The binder covers a mostly helical surface of a bacterial TraR/DksA family transcriptional regulator, where leucine and valine side chains lie among charged ones. The binder, a 75-residue miniprotein, rests its second helix on helices from the target's N-terminal portion, while its strands cover a patch nearer the C-terminus.

Target sequence: MKKYEAIRQKLLQRRELLVKRMQEIAQQQQRAEGPLSQDFAEQATEREHEEVLDALGEAGRLELSQINRTLERIDSDEYGICAECGEPIAEARLEVLPNSEYCISCAERHDH

Starting binder sequence: SRLRRRLREILRRMSRRQLRILAYKLIYNGQVTIKIEDGVYIKAQLDDDGDNIIFTILDKDGDVESITVPLSAIQ

Modelled complex:
Amino acid sequence: MKKYEAIRQKLLQRRELLVKRMQEIAQQQQRAEGPLSQDFAEQATEREHEEVLDALGEAGRLELSQINRTLERIDSDEYGICAECGEPIAEARLEVLPNSEYCISCAERHDH
Amino acid sequence: SRLRRRLREILRRMSRRQLRILAYKLIYNGQVTIKIEDGVYIKAQLDDDGDNIIFTILDKDGDVESITVPLSAIQ
Repeated sequence: MKKYEAIRQKLLQRRELLVKRMQEIAQQQQRAEGPLSQDFAEQATEREHEEVLDALGEAGRLELSQINRTLERIDSDEYGICAECGEPIAEARLEVLPNSEYCISCAERHDH
Repeated sequence: SRLRRRLREILRRMSRRQLRILAYKLIYNGQVTIKIEDGVYIKAQLDDDGDNIIFTILDKDGDVESITVPLSAIQ
């Protein structure tokens, strides 16, 4: 538990930031819901903007889910251990991908 | 290094749309992780000042390398 306290605190701070950003994205999505312009060029621009907002929302929701799951693994002393094979996850992998649940060997079967 | 060259090549091949979405994710979310292929990932995050992007690549062997690029270069 104490071994990963610095990572835990960073994930908590990250979660708080993402919640704020997701609220801002949702507000922008509501403003974009008005009728589409009849001008074809303007419709293309409006659709591109909606696509960007959707991508941001999807990415944020996925990361929040991953953070919550990672915090649960830290709290249950399972963090840093591959959920499939039980081997330690490489430190370099955890530094780049702090939400990793699998070692590099097992990750190919559970990649998402 | 060889891994740094691979990272630069991957970034050079990104489409305008991909770069635009990356920029929005960095500005709004502060970081983004991209899966390149099985076992190969790139993490992009803003530096402390928010002026630069730190790109970090993780390969299948667990090797890690980073480069720093101005945020203005992808806007």

Binding was never measured, and all structures and outcomes here come from computational prediction.

## Round 1: I21F

Binder I21, in the second helix, only grazes target V52 and A55. With phenylalanine there, predicted binding is essentially unchanged. The ring finds no steady partner, and binder K35 loses its salt bridge to target D111 at no apparent cost. The starting design stays.

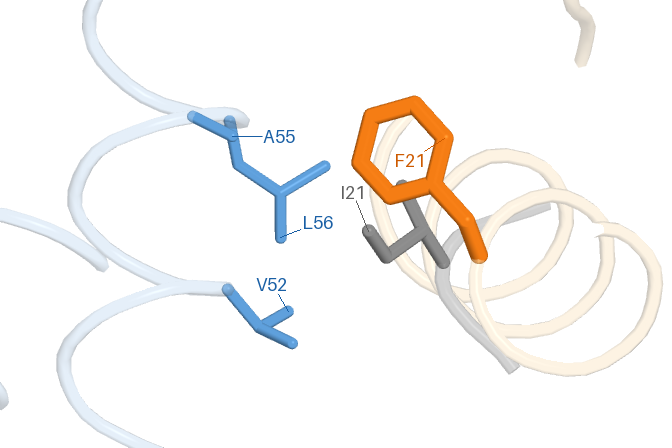
I21F beside target V52, A55 and L56, with the old side chain gray, the new one orange and target residues blue. In every panel, a dashed line is a polar contact in that particular model; the text goes by what most predictions agree on, which may be fewer bonds.

## Round 2: Q31F+K35T

In the binder's first strand, Q31 lies against target R14, and K35 forms a salt bridge with target D111. The pair is computed to be unfavorable and is dropped. The variant cannot be placed reliably, so its contacts offer no explanation.

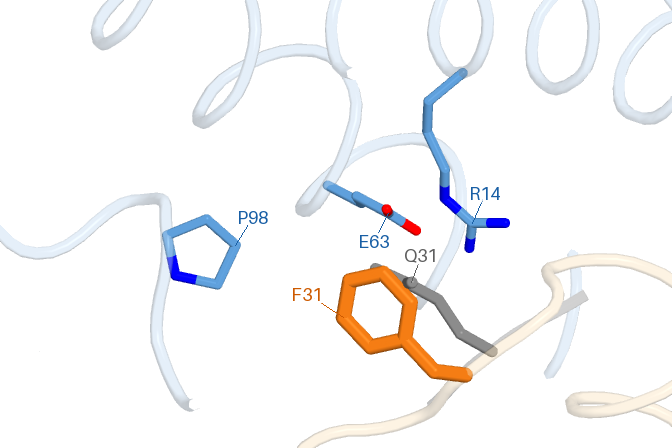
Q31F with target R14, E63 and P98.

## Round 3: Y28M+T33V

Binder Y28 rests on target R21 and makes a backbone hydrogen bond to it, while binder T33 brushes target L97. This variant is predicted to bind worse than the starting design. Its position on the target is uncertain, and neither substitution can be singled out.

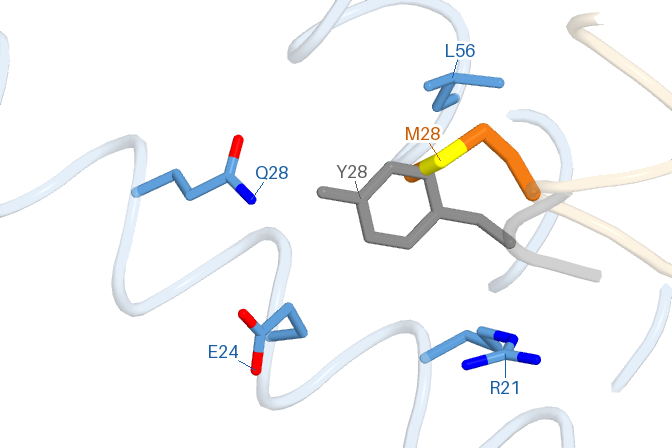
Y28M among target R21, E24, Q28 and L56.

## Round 4: D38G

D38, in a binder loop, sits against target E108 and close to the like charge of target D111. Glycine here is computed to be highly favorable, making this the best design so far. G38 has no steady contact itself, but binder K43 gains a hydrogen bond to the backbone of target V96, and binder T56 now meets that valine. Removing a carboxylate from an acidic patch probably relieves repulsion, and glycine's flexibility may also help the sheet settle.

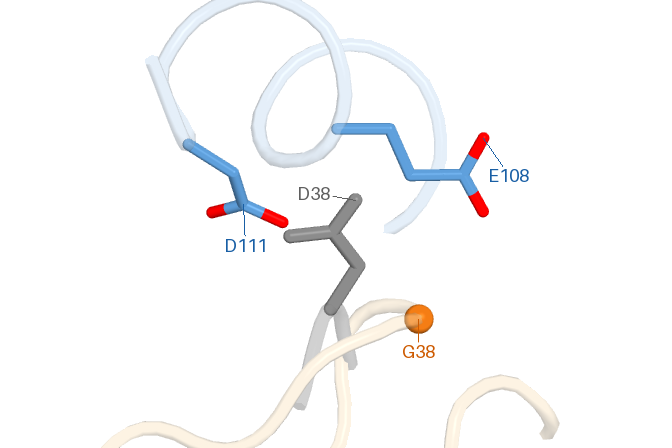
D38G next to target E108 and D111.

## Round 5: Y24F+K60L

With D38G carried forward, binder Y24 in the helix contacts target V52, and binder K60 in a loop skims target I104 and E108. The double substitution is predicted to bind worse. F24 keeps V52 and adds target F40, while L60 leans on I104. These added nonpolar contacts do not account for the decline.

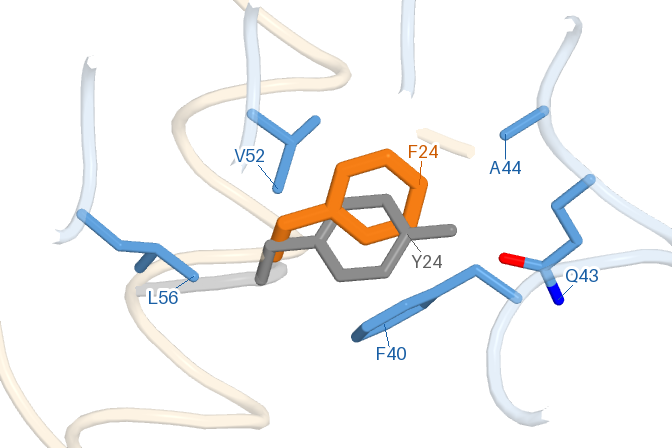
Y24F with target F40, Q43, A44, V52 and L56.

## Round 6: Y28R

In the best design so far, binder Y28 makes its backbone hydrogen bond to target R21 and lies against target L56. Arginine is computed to be strongly unfavorable, and no dependable binding mode emerges. A plausible cause is the placement of a positive charge beside the target's R21 and nonpolar L56.

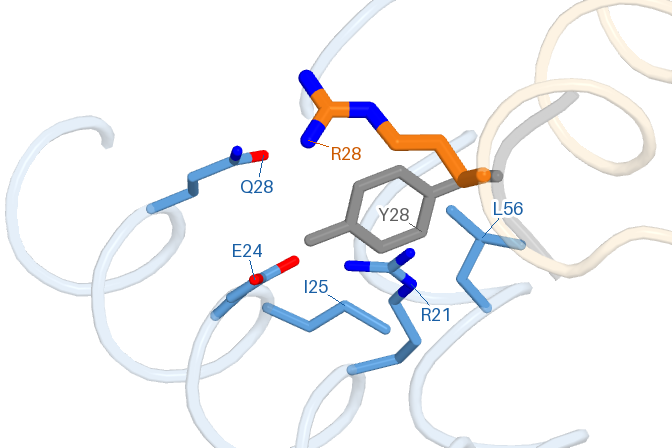
Y28R among target R21, E24, I25, Q28 and L56.

## Round 7: T33W+K60R

Both binder residues make only glancing contact, T33 with target L97 and K60 with target I104 and E108. Much worse binding is predicted for the pair, and the complex is too uncertain to read. Tryptophan may be too bulky for this strand position, but its effect is not separated from the arginine's.

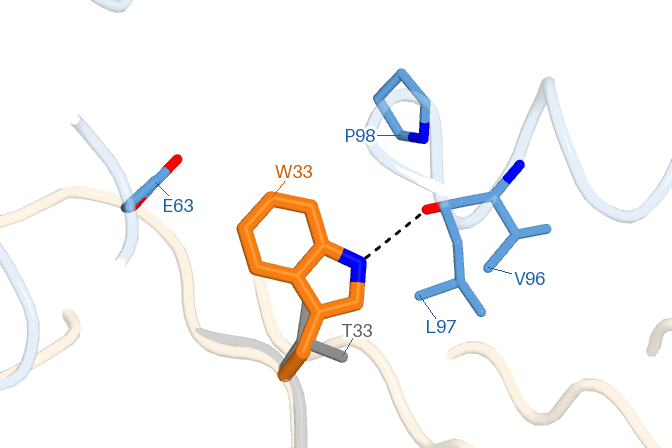
T33W near target E63, V96, L97 and P98.

## Round 8: G30A+D61R

Two binder loop residues change: G30, which grazes target R14, and D61, which grazes target I104. Together the substitutions are computed to be very unfavorable. A30 lightly meets target R14 and L17, R61 stays at the edge of I104, and binder N29 loses its contact with target L18. Alanine may distort the turn leaving the helix, though D61R could also contribute.

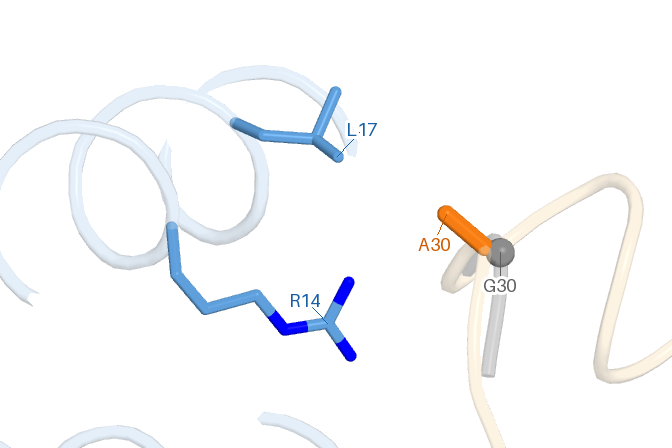
G30A beside target R14 and L17.

## Round 9: R20M+Y28L

On the binder helix, R20 just reaches target E48 and V52, while Y28 engages target R21 and L56. The variant is predicted to bind far worse. L28 preserves both the backbone hydrogen bond and the L56 contact, but M20 has no steady partner. Binder R17 also loses its salt bridge to target E51, and binder N29 comes away from target L18. The helix may have shifted, through either substitution or both.

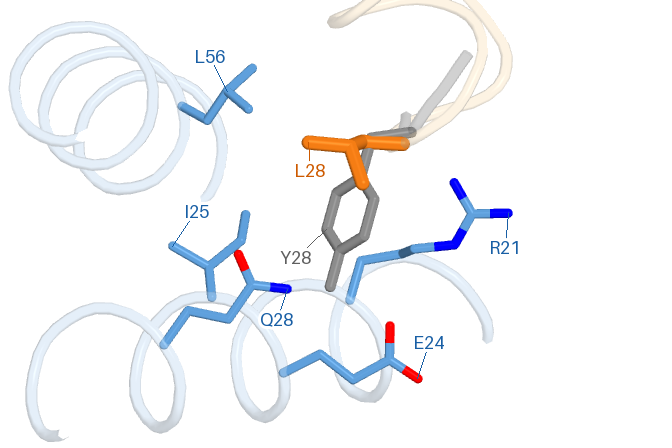
Y28L with target R21, E24, I25, Q28 and L56.

## Round 10: Y28E+Q31E

Binder Y28 contacts target R21 and L56, and binder Q31 lies along target R14 while hydrogen bonding to target E63. The two glutamates are computed to be highly unfavorable, leaving the binder without a reliable placement. Despite the nearby target arginines, a charge next to L56 or an acid facing E63 may be costly.

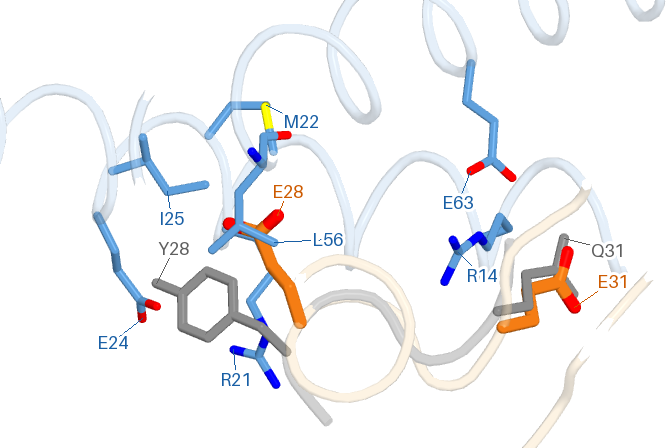
Y28E+Q31E overlaid on the earlier design's pose, with target residues including R14, R21, L56 and E63.

## Round 11: R20K+K60I

Binder R20 is in marginal contact with target E48 and V52, as is binder K60 with target I104 and E108. The result is predicted to bind worse than the best design so far. Yet K20 forms a salt bridge with E48, and I60 settles against I104 and E108, so the contacts leave the loss unexplained.

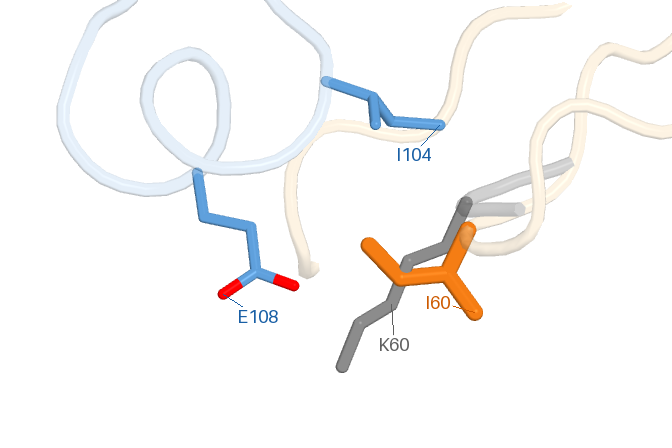
K60I beside target I104 and E108.

## Round 12: K25R+Q31S

Binder K25 stretches across target L56 and A59, and binder Q31 touches target R14 and hydrogen bonds to target E63. This combination is computed to be unfavorable. R25 retains only L56, and the short S31 hardly reaches R14 and lacks the bond to E63. Binder K43's hydrogen bond and T56's contact with target V96 also disappear. The thinner interface in both regions is a likely cause.

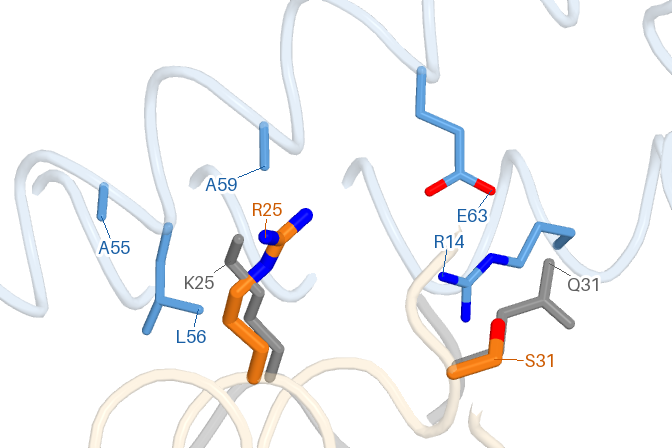
K25R+Q31S with target R14, A55, L56, A59 and E63.

## Round 13: G39I

G39, in the binder's second strand, makes faint contact with target D111. Worse binding is predicted with isoleucine, although the new side chain rests on target A107 and E108. A branched residue may strain the adjoining loop or sit poorly on this acidic surface.

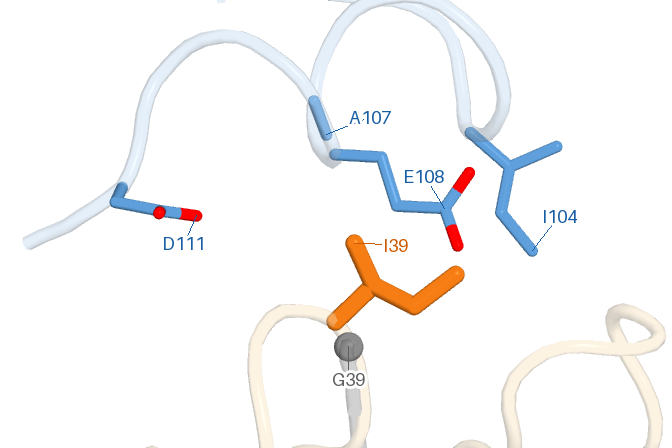
G39I near target I104, A107, E108 and D111.

## Round 14: K43Y+L58V

In the binder's sheet, K43 lies against target V96 and hydrogen bonds to its backbone, while L58 contacts target R93 and L97. Replacing both is computed to be strongly unfavorable, and no trustworthy arrangement results. Losing lysine's amine or shortening the leucine could each loosen the sheet's hold.

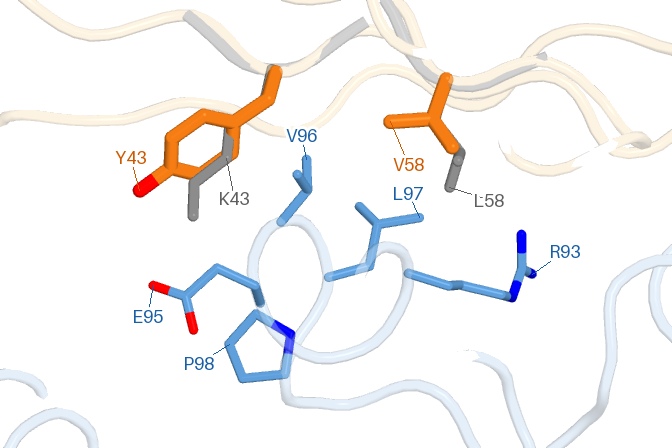
K43Y+L58V with target R93, E95, V96, L97 and P98.

## Round 15: I21F+N29F

In the design carrying only D38G, binder I21 skims target A55, and binder N29 touches target L18 and makes a backbone hydrogen bond to target R14. The pair is predicted to bind far better, and both substitutions join the best design so far.

F29 keeps the backbone bond and nestles among target L18, R21, I25, L56 and G60. F21 covers target E51, V52 and A55, and binder Y28 gains a hydrogen bond to target Q28. F29 probably fills a largely nonpolar groove between the target helices. I21F alone made little difference in round 1, which points to F29 or to cooperation between the rings, but N29F is not tested alone.

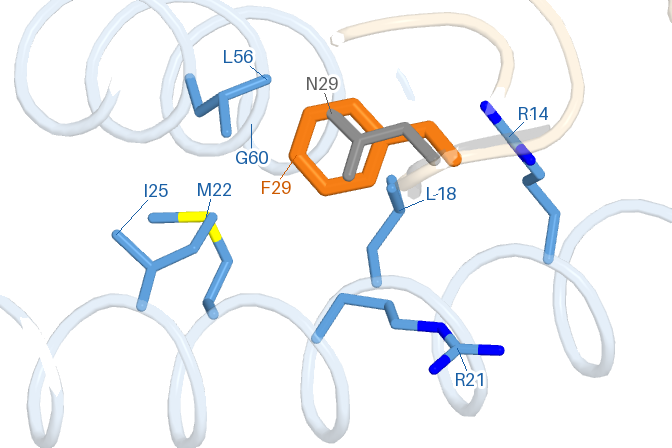
N29F among target R14, L18, R21, M22, I25, L56 and G60.

## Round 16: R17Y+Y28M

Binder R17 forms a salt bridge with target E51. Binder Y28 now lies against target R21, I25 and L56, with hydrogen bonds to target R21 and Q28. The variant is predicted to bind about as well and is not adopted. Y17 has no steady contact, and binder F21 leaves E51, while M28 keeps all of tyrosine's contacts except the bond to Q28. That bond and the salt bridge appear dispensable here, unless the substitutions offset each other.

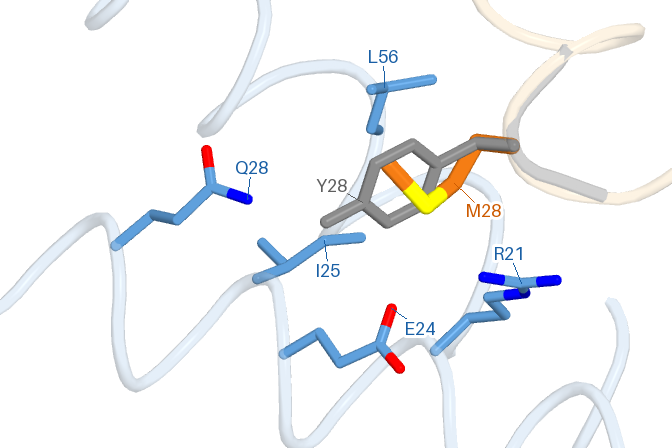
Y28M beside target R21, E24, I25, Q28 and L56.

## The resulting design

The best design overall carries I21F+N29F+D38G and is predicted to bind far better than the start, with a confidently modelled interface.

Final binder sequence: SRLRRRLREILRRMSRRQLRFLAYKLIYFGQVTIKIEGGVYIKAQLDDDGDNIIFTILDKDGDVESITVPLSAIQ

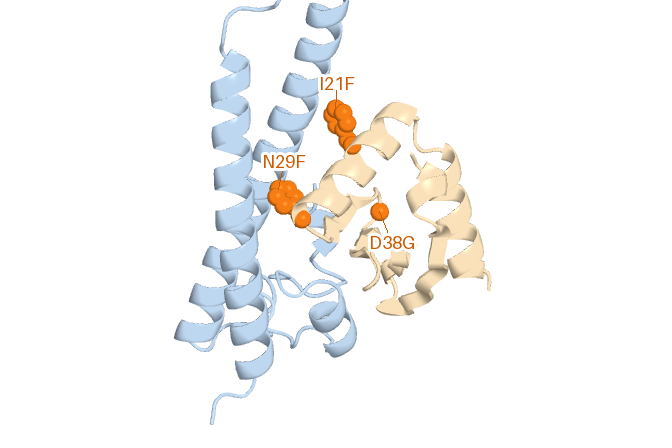
The whole final complex, with the target pale blue, the binder pale orange and side chains that differ from the start as orange spheres.

The predictions favor a binder helix that presents large nonpolar side chains: phenylalanine at 29 in the groove by target L18, I25 and L56, together with phenylalanine at 21 over target V52 and A55. Binder Y24, K25 and Q31 support this face. Position 28 suits tyrosine, with methionine apparently tolerated once both phenylalanines are present, whereas both variants with a charge there are predicted to bind far worse.

On the binder's sheet, the predictions favor keeping Y41, K43, T56, L58 and V64 around target V96 and L97, combining nonpolar packing with a lysine that bonds to the target backbone. Near the target's acidic E108 and D111, they favor glycine at binder positions 38 and 39, avoiding an acid at the first and a bulky side chain at the second. They give no support to adding contacts through binder loop positions 30, 60 and 61, although these are changed only in pairs of substitutions.